Swapping residues in a nanobody against a Bilophila wadsworthia protein

The starting design is a 126-residue nanobody set against the strands and a helix of its target, an Arm DNA-binding domain-containing protein from Bilophila wadsworthia. All structures and outcomes here are computed predictions, and none was measured.

Target sequence: MPLTDTRIKAAKPTDKVYKIYDAEGLYIEVPLTGSKRWRFKYRINGKEKRISLGIYPEIGLKDARENVMKLESRLRRAGTPAS

Starting design: QVQLVESGGGLVQAGGSLRLSCAASGRPDLLLFMGWFRQAQGKEREFVATIKWITSKTYYTNSVKGRFTISRDDATNTVYLQMNSLKPEDTAIYYCAATDDDIEDYVYLSDKYDYWGQGTQVTVSS

Predicted complex (target, then binder):
């Protein structure tokens, strides 16, 4: 299920750090304390990589999705396939 | 591999401005951070500024905030450092540095950067 701002705002800390996925490797990480953080998981040449895309709510859902599109565009332009 | 080539250094009067450039070549498409360190004679190399490529988030050491601006041109894989209101204490060799790792919490540590330029001298006269 894609994320919504309502679901993100309602997400509360638990006894463990947990993730809520939007789509295709984009997720928000909910820490024990502090701000929720956007992360994106992707693969390059068989290696899994993760990148931070900012802190919620400074970086909203729309902005996080746009950053994923920018990264994917860079990788495609350079001829580096995701695998 | 990635190669970094700096340009734009020189001699400038206090209060003046300079713009440094660093062009990345080879495989720059995987770089996540590009930025600047500097080393004054007799001192340790220190962090100046870096930019996270995908998000455009910028990071500065306190002594340059409000005077220096880091920016990037995605089409040319180039970062710039616009240095305004220059002071004699800004005199140093400025090095471009980059990495393909997500070093968000450690941007100020020089050992986290994998690629380095040869440096460009900036001299600010009184």
């Amino acid at each position: 299920m894609p994320l919504t701002d309502t679901r993100i705002k309602a997400a509360k800390p638990t006894d463990k750090v947990y993730k809520i996925y939007d789509a295709e490797g984009l997720y928000i990480e909910v820490p024990l304390t502090g701000s929720k953080r956007w992360r994106f998981k992707y693969r390059i040449n068989g290696k899994e990589k993760r990148i931070s895309l900012g802190i919620y709510p400074e970086i909203g859902l729309k902005d996080a999705r746009e950053n994923v599109m920018k990264l994917e565009s860079r990788l495609r332009r350079a001829g580096t396939p995701a695998s | 591999q990635v190669q970094l080539v700096e340009s734009g250094g020189g001699l400038v009067q206090a209060g003046g401005s300079l713009r440094l450039s660093c062009a990345a070549s080879g495989r720059p498409d995987l770089l996540l951070f590009m930025g600047w360190f500097r080393q004054a004679q007799g001192k340790e190399r220190e962090f100046v500024a870096t930019i996270k490529w995908i998000t455009s988030k910028t990071y500065y050491t306190n002594s340059v905030k409000g005077r220096f601006t880091i920016s990037r041109d995605d089409a040319t894989n180039t970062v710039y450092l616009q240095m305004n209101s220059l002071k004699p204490e800004d005199t140093a060799i400025y090095y471009c540095a980059a990495t393909d790792d997500d070093i968000e919490d450690y941007v100020y540590l020089s050992d986290k950067y994998d690629y380095w330029g040869q440096g460009t001298q900036v001299t600010v006269s009184s």

Numbering is sequential along each chain. In the binder's first loop, CDR1, P28 and D29 make backbone hydrogen bonds to target R74, and L32 rests on target I51. In CDR2, W53 lies against target R74, I54 against target I51, N67 and L71, and T55 against target L53. Binder K52 and, in CDR3, D102 both touch target I51 and hydrogen-bond to the backbone of target S52. Framework D74 forms salt bridges with target R74 and R77. Swaps always refer to the binder.

Were the binder to carry R27K+L31D, how would it fare against the target? Result: it is predicted to bind worse than the starting design. Binder R27 only grazes target T80, and L31 target R74, yet the variant has no reliably modelled placement. Such light contacts do not explain the loss.

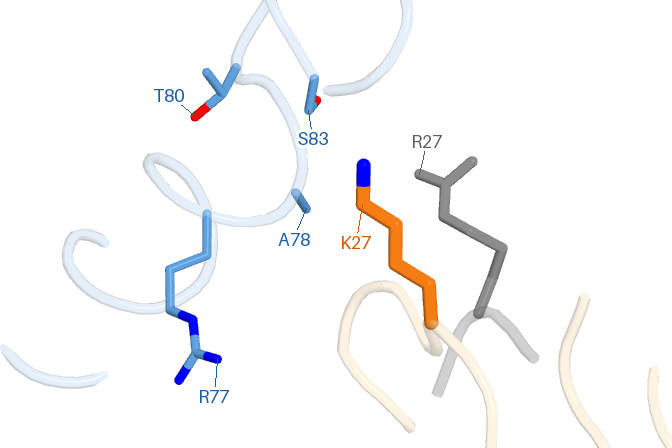
R27K near target R77, A78 and T80, with the old side chain gray, the new one orange and target residues blue. In every panel, a dashed line is a polar contact in that particular model; only those that persist from model to model count as bonds in the text.

Is D29W+I54G likely to make the binder stickier? Result: no, it is predicted to be less sticky. Binder D29 meets target R74 and A78, and I54 covers target I51, N67 and L71. After the swaps, no dependable fit emerges. A bulky ring replacing an acid near arginines could be responsible, as could the loss of a hydrophobic side chain.

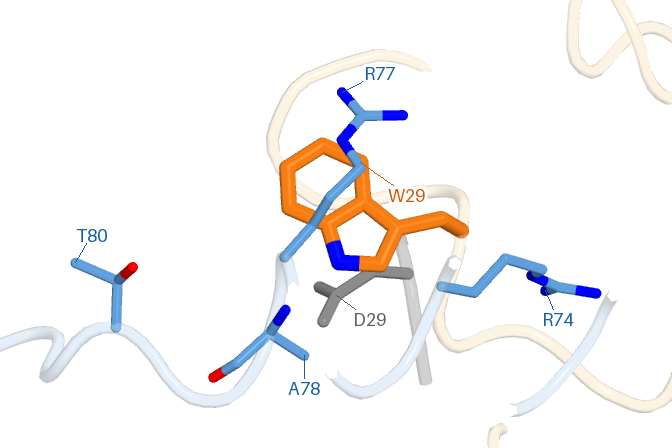
D29W beside target R74, R77 and A78.

Is binding gained or reduced with F33A? Result: predicted binding is gained, and this becomes the best design so far. Neither side chain steadily touches the target, so the effect is presumably indirect, perhaps a resettling of the loops. Binder I54 now reaches target K70 and E104 forms a salt bridge with target R39, while binder K52 lets go of target I51 and S52.

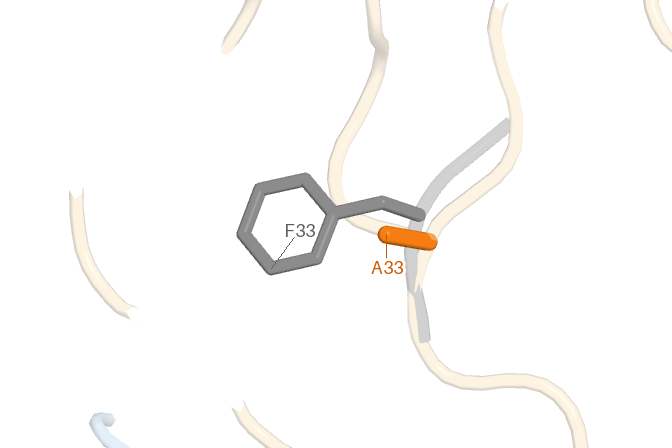
F33A, with no target residue close enough to draw.

What is the predicted consequence of D102R for target engagement? Result: probably far weaker engagement. The aspartate rests on target I51 and hydrogen-bonds to both the backbone and side chain of target S52. With arginine, the binder cannot be placed with confidence. A long, positive side chain plausibly suits this spot poorly, given nearby target R39, K49 and R50.

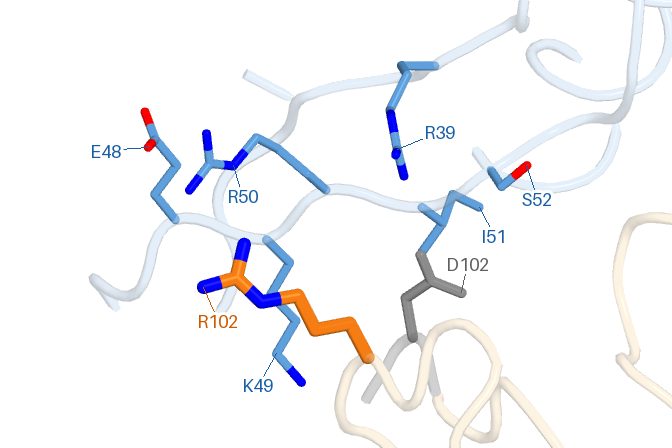
D102R among target R39, K49, R50, I51 and S52.

Does L31A+Y108P make the association less stable? Result: yes, the modelled association becomes less stable. Binder A31 brushes target R74 just as leucine does, and position 108 has no lasting contact either way. Elsewhere, binder D29 loses a salt bridge to target R77 and L30 leaves target A78. This suggests a shift in CDR1, which either swap might cause.

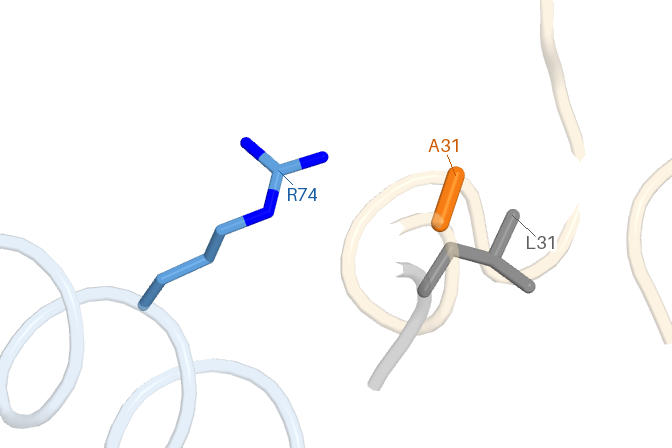
L31A next to target R74.

True or false: W53Y+D102N strengthens binding? Result: false; predicted binding gets much weaker. Binder W53 leans on target R74 and D102 holds target I51 and S52, but the variant finds no convincing position. Asparagine keeps roughly the shape of aspartate without its charge, which may matter on this basic surface, though the smaller ring at 53 could also contribute.

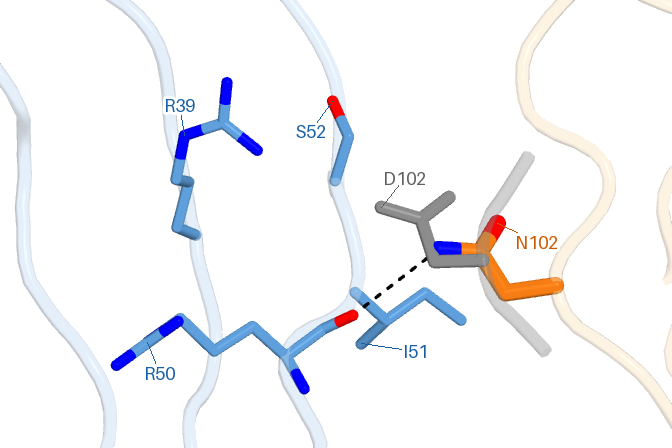
D102N with target R39, R50, I51 and S52.

How would a binder carrying L30N+L31D fare? Result: it is expected to bind far worse than the best design so far. Binder L30 nestles against target I44 and A78, while L31 skims target R74. With both made polar, the binder's placement becomes uncertain. Losing the hydrophobic contact at 30 is a reasonable explanation, but the two swaps cannot be separated here.

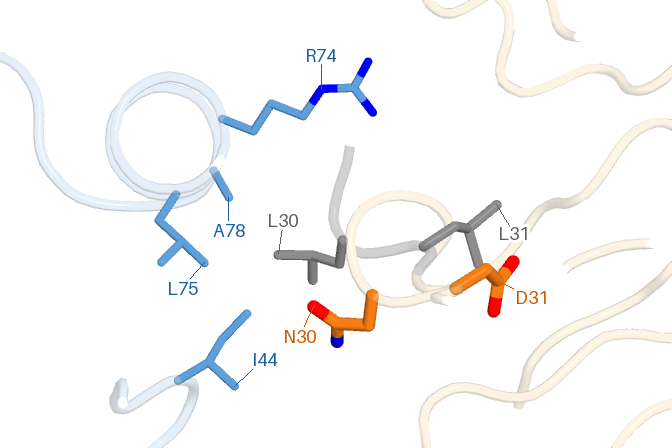
L30N+L31D near target I44, R74, L75 and A78.

Is W53Q+S56G+D101Q likely to make the binder stickier? Result: yes, it is predicted to be stickier, and all three swaps join F33A. Binder Q53 only grazes target R74, where tryptophan lay against it. Q101 gives up the aspartate's salt bridge to target K49, and position 56 has no steady contact before or after. Binder I54 also leaves target K70, D100 loses its backbone hydrogen bond to target K49, and binder R72 nears the like charge of target R74. These contacts do not account for the gain.

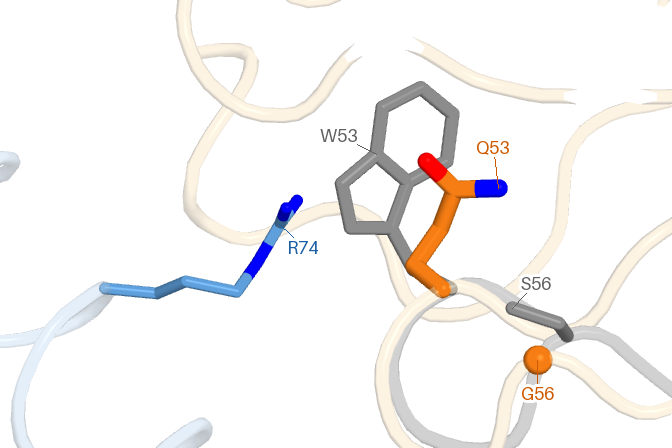
W53Q+S56G with target R74.

Is binding gained or reduced with L32M+D102F? Result: computed binding is greatly reduced. Beforehand, binder L32 lightly touches target I51, and D102 rests on target I51 and bonds to target S52. Afterwards there is no trustworthy arrangement to inspect. Phenylalanine cannot make the aspartate's side-chain hydrogen bonds, and in this design apparently nothing compensates.

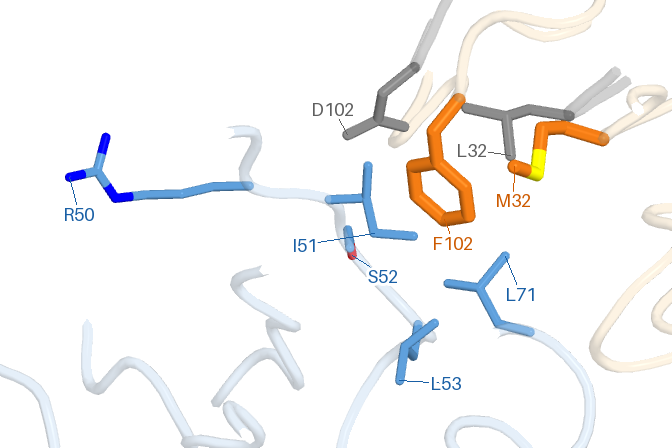
L32M+D102F near target R50, I51, S52 and L71.

What does the prediction say about target engagement with P28A+K52N? Result: probably stronger engagement, and both swaps are carried forward. Binder A28 keeps the backbone hydrogen bond to target R74, and N52, like the lysine by this stage, has no steady contact. Framework D74 gains a backbone hydrogen bond to target R77, while binder D29 stops leaning on target R74. Removing proline may let CDR1 adjust, but neither swap can take sole credit.

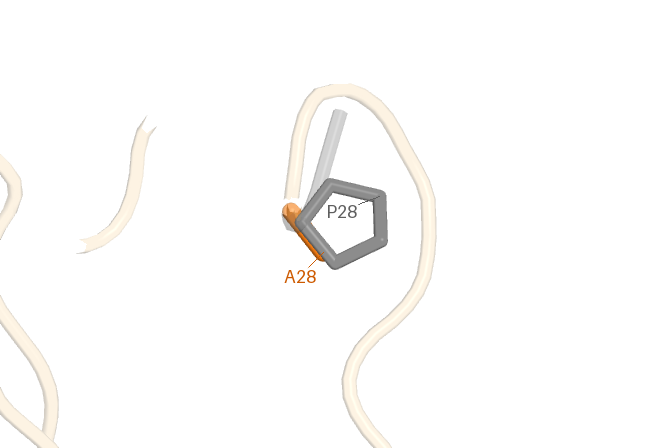
P28A, with no target residue near enough to be shown.

Does D102Y make the association less stable? Result: yes, it is predicted to become far less stable. The aspartate's contacts with target I51 and S52 give way to a complex with no clear arrangement. Tyrosine can hydrogen-bond, but its hydroxyl sits at the end of a large ring, probably too far out to stand in for the acid.

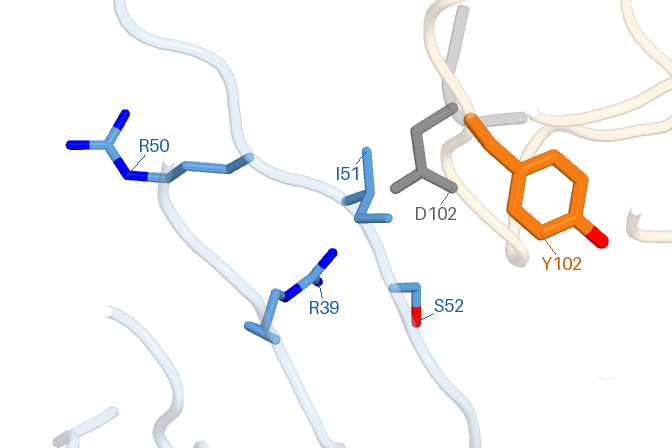
D102Y beside target R39, R50, I51 and S52.

True or false: L32M+I103Y strengthens binding? Result: false; modelled binding gets much weaker. Binder M32 settles on target I51, whereas leucine only skims target I51 and L71. Position 103 has no steady contact in either form. Binder D102 gains a salt bridge to target R39, but binder K57 loses one to target E58. Hydrogen bonds from binder D74 to target R77 and from binder E104 to target S52 also go. The mixed changes single out neither swap.

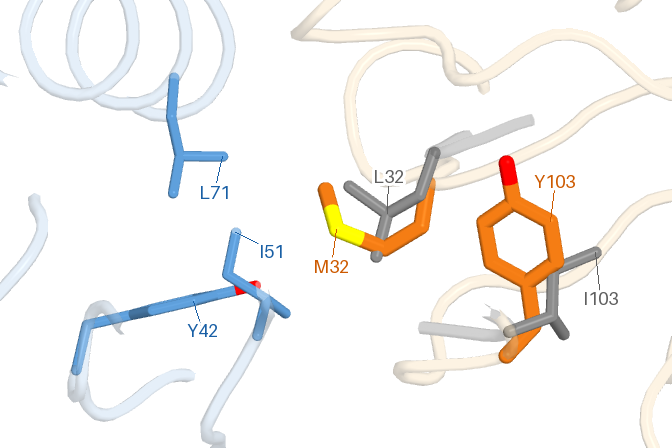
L32M+I103Y with target Y42, I51 and L71.

Were the binder to carry D29E+I54V, how would it compare with the best design so far? Result: it is predicted to bind worse. Binder V54 keeps the contacts with target N67 and L71. E29 keeps the backbone hydrogen bond to target R74 but lacks the salt bridge to target R77, and binder A28, K57 and D74 each lose a polar contact. Side-chain length may matter at 29 even when charge is preserved, although the smaller valine could share the blame.

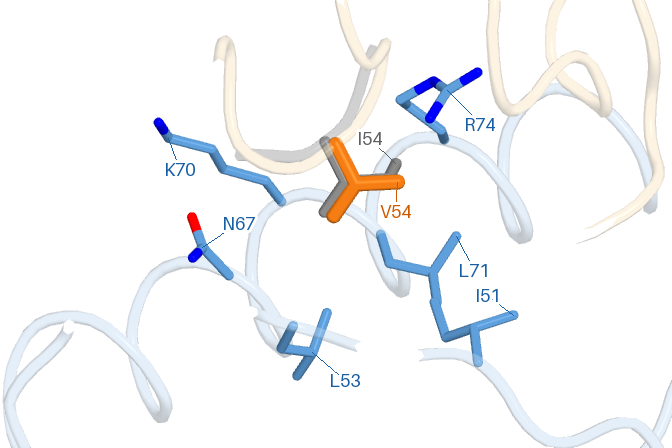
I54V among target I51, L53, N67 and L71.

Is I103Y alone likely to make the binder stickier? Result: no, it is expected to be far less sticky. Neither residue steadily touches the target, but both neighbours suffer. Binder D102 loses its bond to the backbone of target S52, and E104 its salt bridge to target R39. The ring probably disturbs CDR3, which could also explain the poor showing of L32M+I103Y.

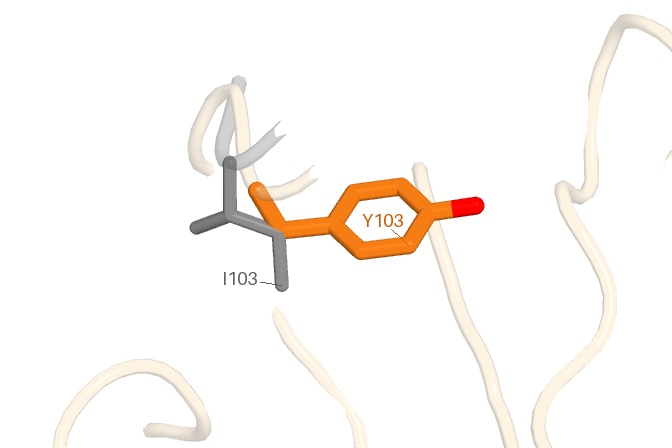
I103Y, with no target residue within drawing range.

Is binding gained or reduced with D102F alone? Result: predicted binding is sharply reduced. Binder F102 trades the aspartate's contacts for backbone-to-backbone hydrogen bonds with target R50 and S52. Binder L32 now lies against target Y42 and I51, and N52 bonds to the backbone of target S52. These gains seem not to repay the loss of the aspartate and of polar contacts from binder A28, K57 and D74.

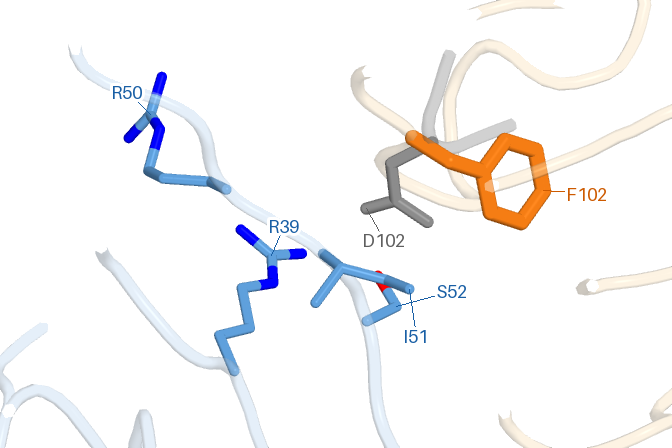
D102F near target R39, R50, I51 and S52.

What is the predicted consequence of L32M+D102F, now that the binder carries P28A+K52N? Result: probably stronger engagement, and both swaps are kept. Binder F102 again replaces the aspartate's contacts with backbone pairing to target R50 and S52. Where leucine only skims target I51 and L71, M32 fits against target Y42, I51, L71 and L75. Binder R27 gains a hydrogen bond to target T80, though binder A28, K57 and D74 lose polar contacts.

Only methionine separates this variant from D102F alone, so its flexible side chain plausibly fills the hydrophobic patch in a way that makes the backbone pairing worthwhile. The same pair is predicted to do badly without P28A+K52N, so its benefit depends on the surrounding design.

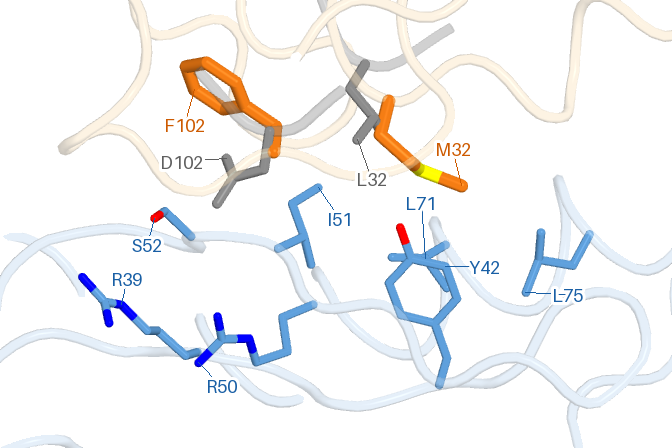
L32M+D102F among target Y42, R50, I51, S52, L71 and L75.

The best design overall carries P28A+L32M+F33A+K52N+W53Q+S56G+D101Q+D102F. It is predicted to bind far better than the start, with a confidently modelled interface.

Final design: QVQLVESGGGLVQAGGSLRLSCAASGRADLLMAMGWFRQAQGKEREFVATINQITGKTYYTNSVKGRFTISRDDATNTVYLQMNSLKPEDTAIYYCAATDQFIEDYVYLSDKYDYWGQGTQVTVSS

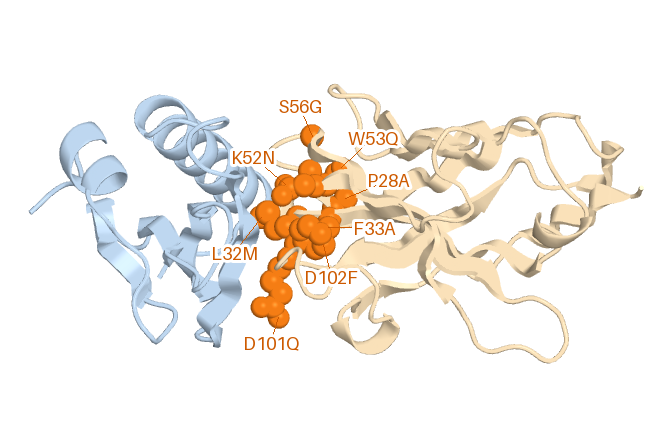
The whole final complex, with the target pale blue, the binder pale orange and side chains that differ from the start as orange spheres.

What does this target want from a binder? The predictions favor hydrophobic side chains across its strands and helix: binder L30 on target I44 and A78, M32 on target Y42, I51, L71 and L75, and I54 on target I51, L53 and L71. Around these they favor acids facing basic residues, with binder D29 at target R77, D100 at target K49, and D105 at target R37 and R39. Backbone hydrogen bonds tie CDR1 to target R74 and CDR3 to target R50 and S52.

At binder position 102 the predictions favor aspartate, unless phenylalanine comes with M32 in a design carrying A28 and N52. They prefer alanine to phenylalanine at 33, and isoleucine at 103, which ends up against target R39, R50 and I51. They argue against arginine or tyrosine at 102 and tyrosine at 103. Less certainly, since the evidence comes from paired swaps, they discourage making binder L30 and L31 polar, replacing D29 or shrinking I54.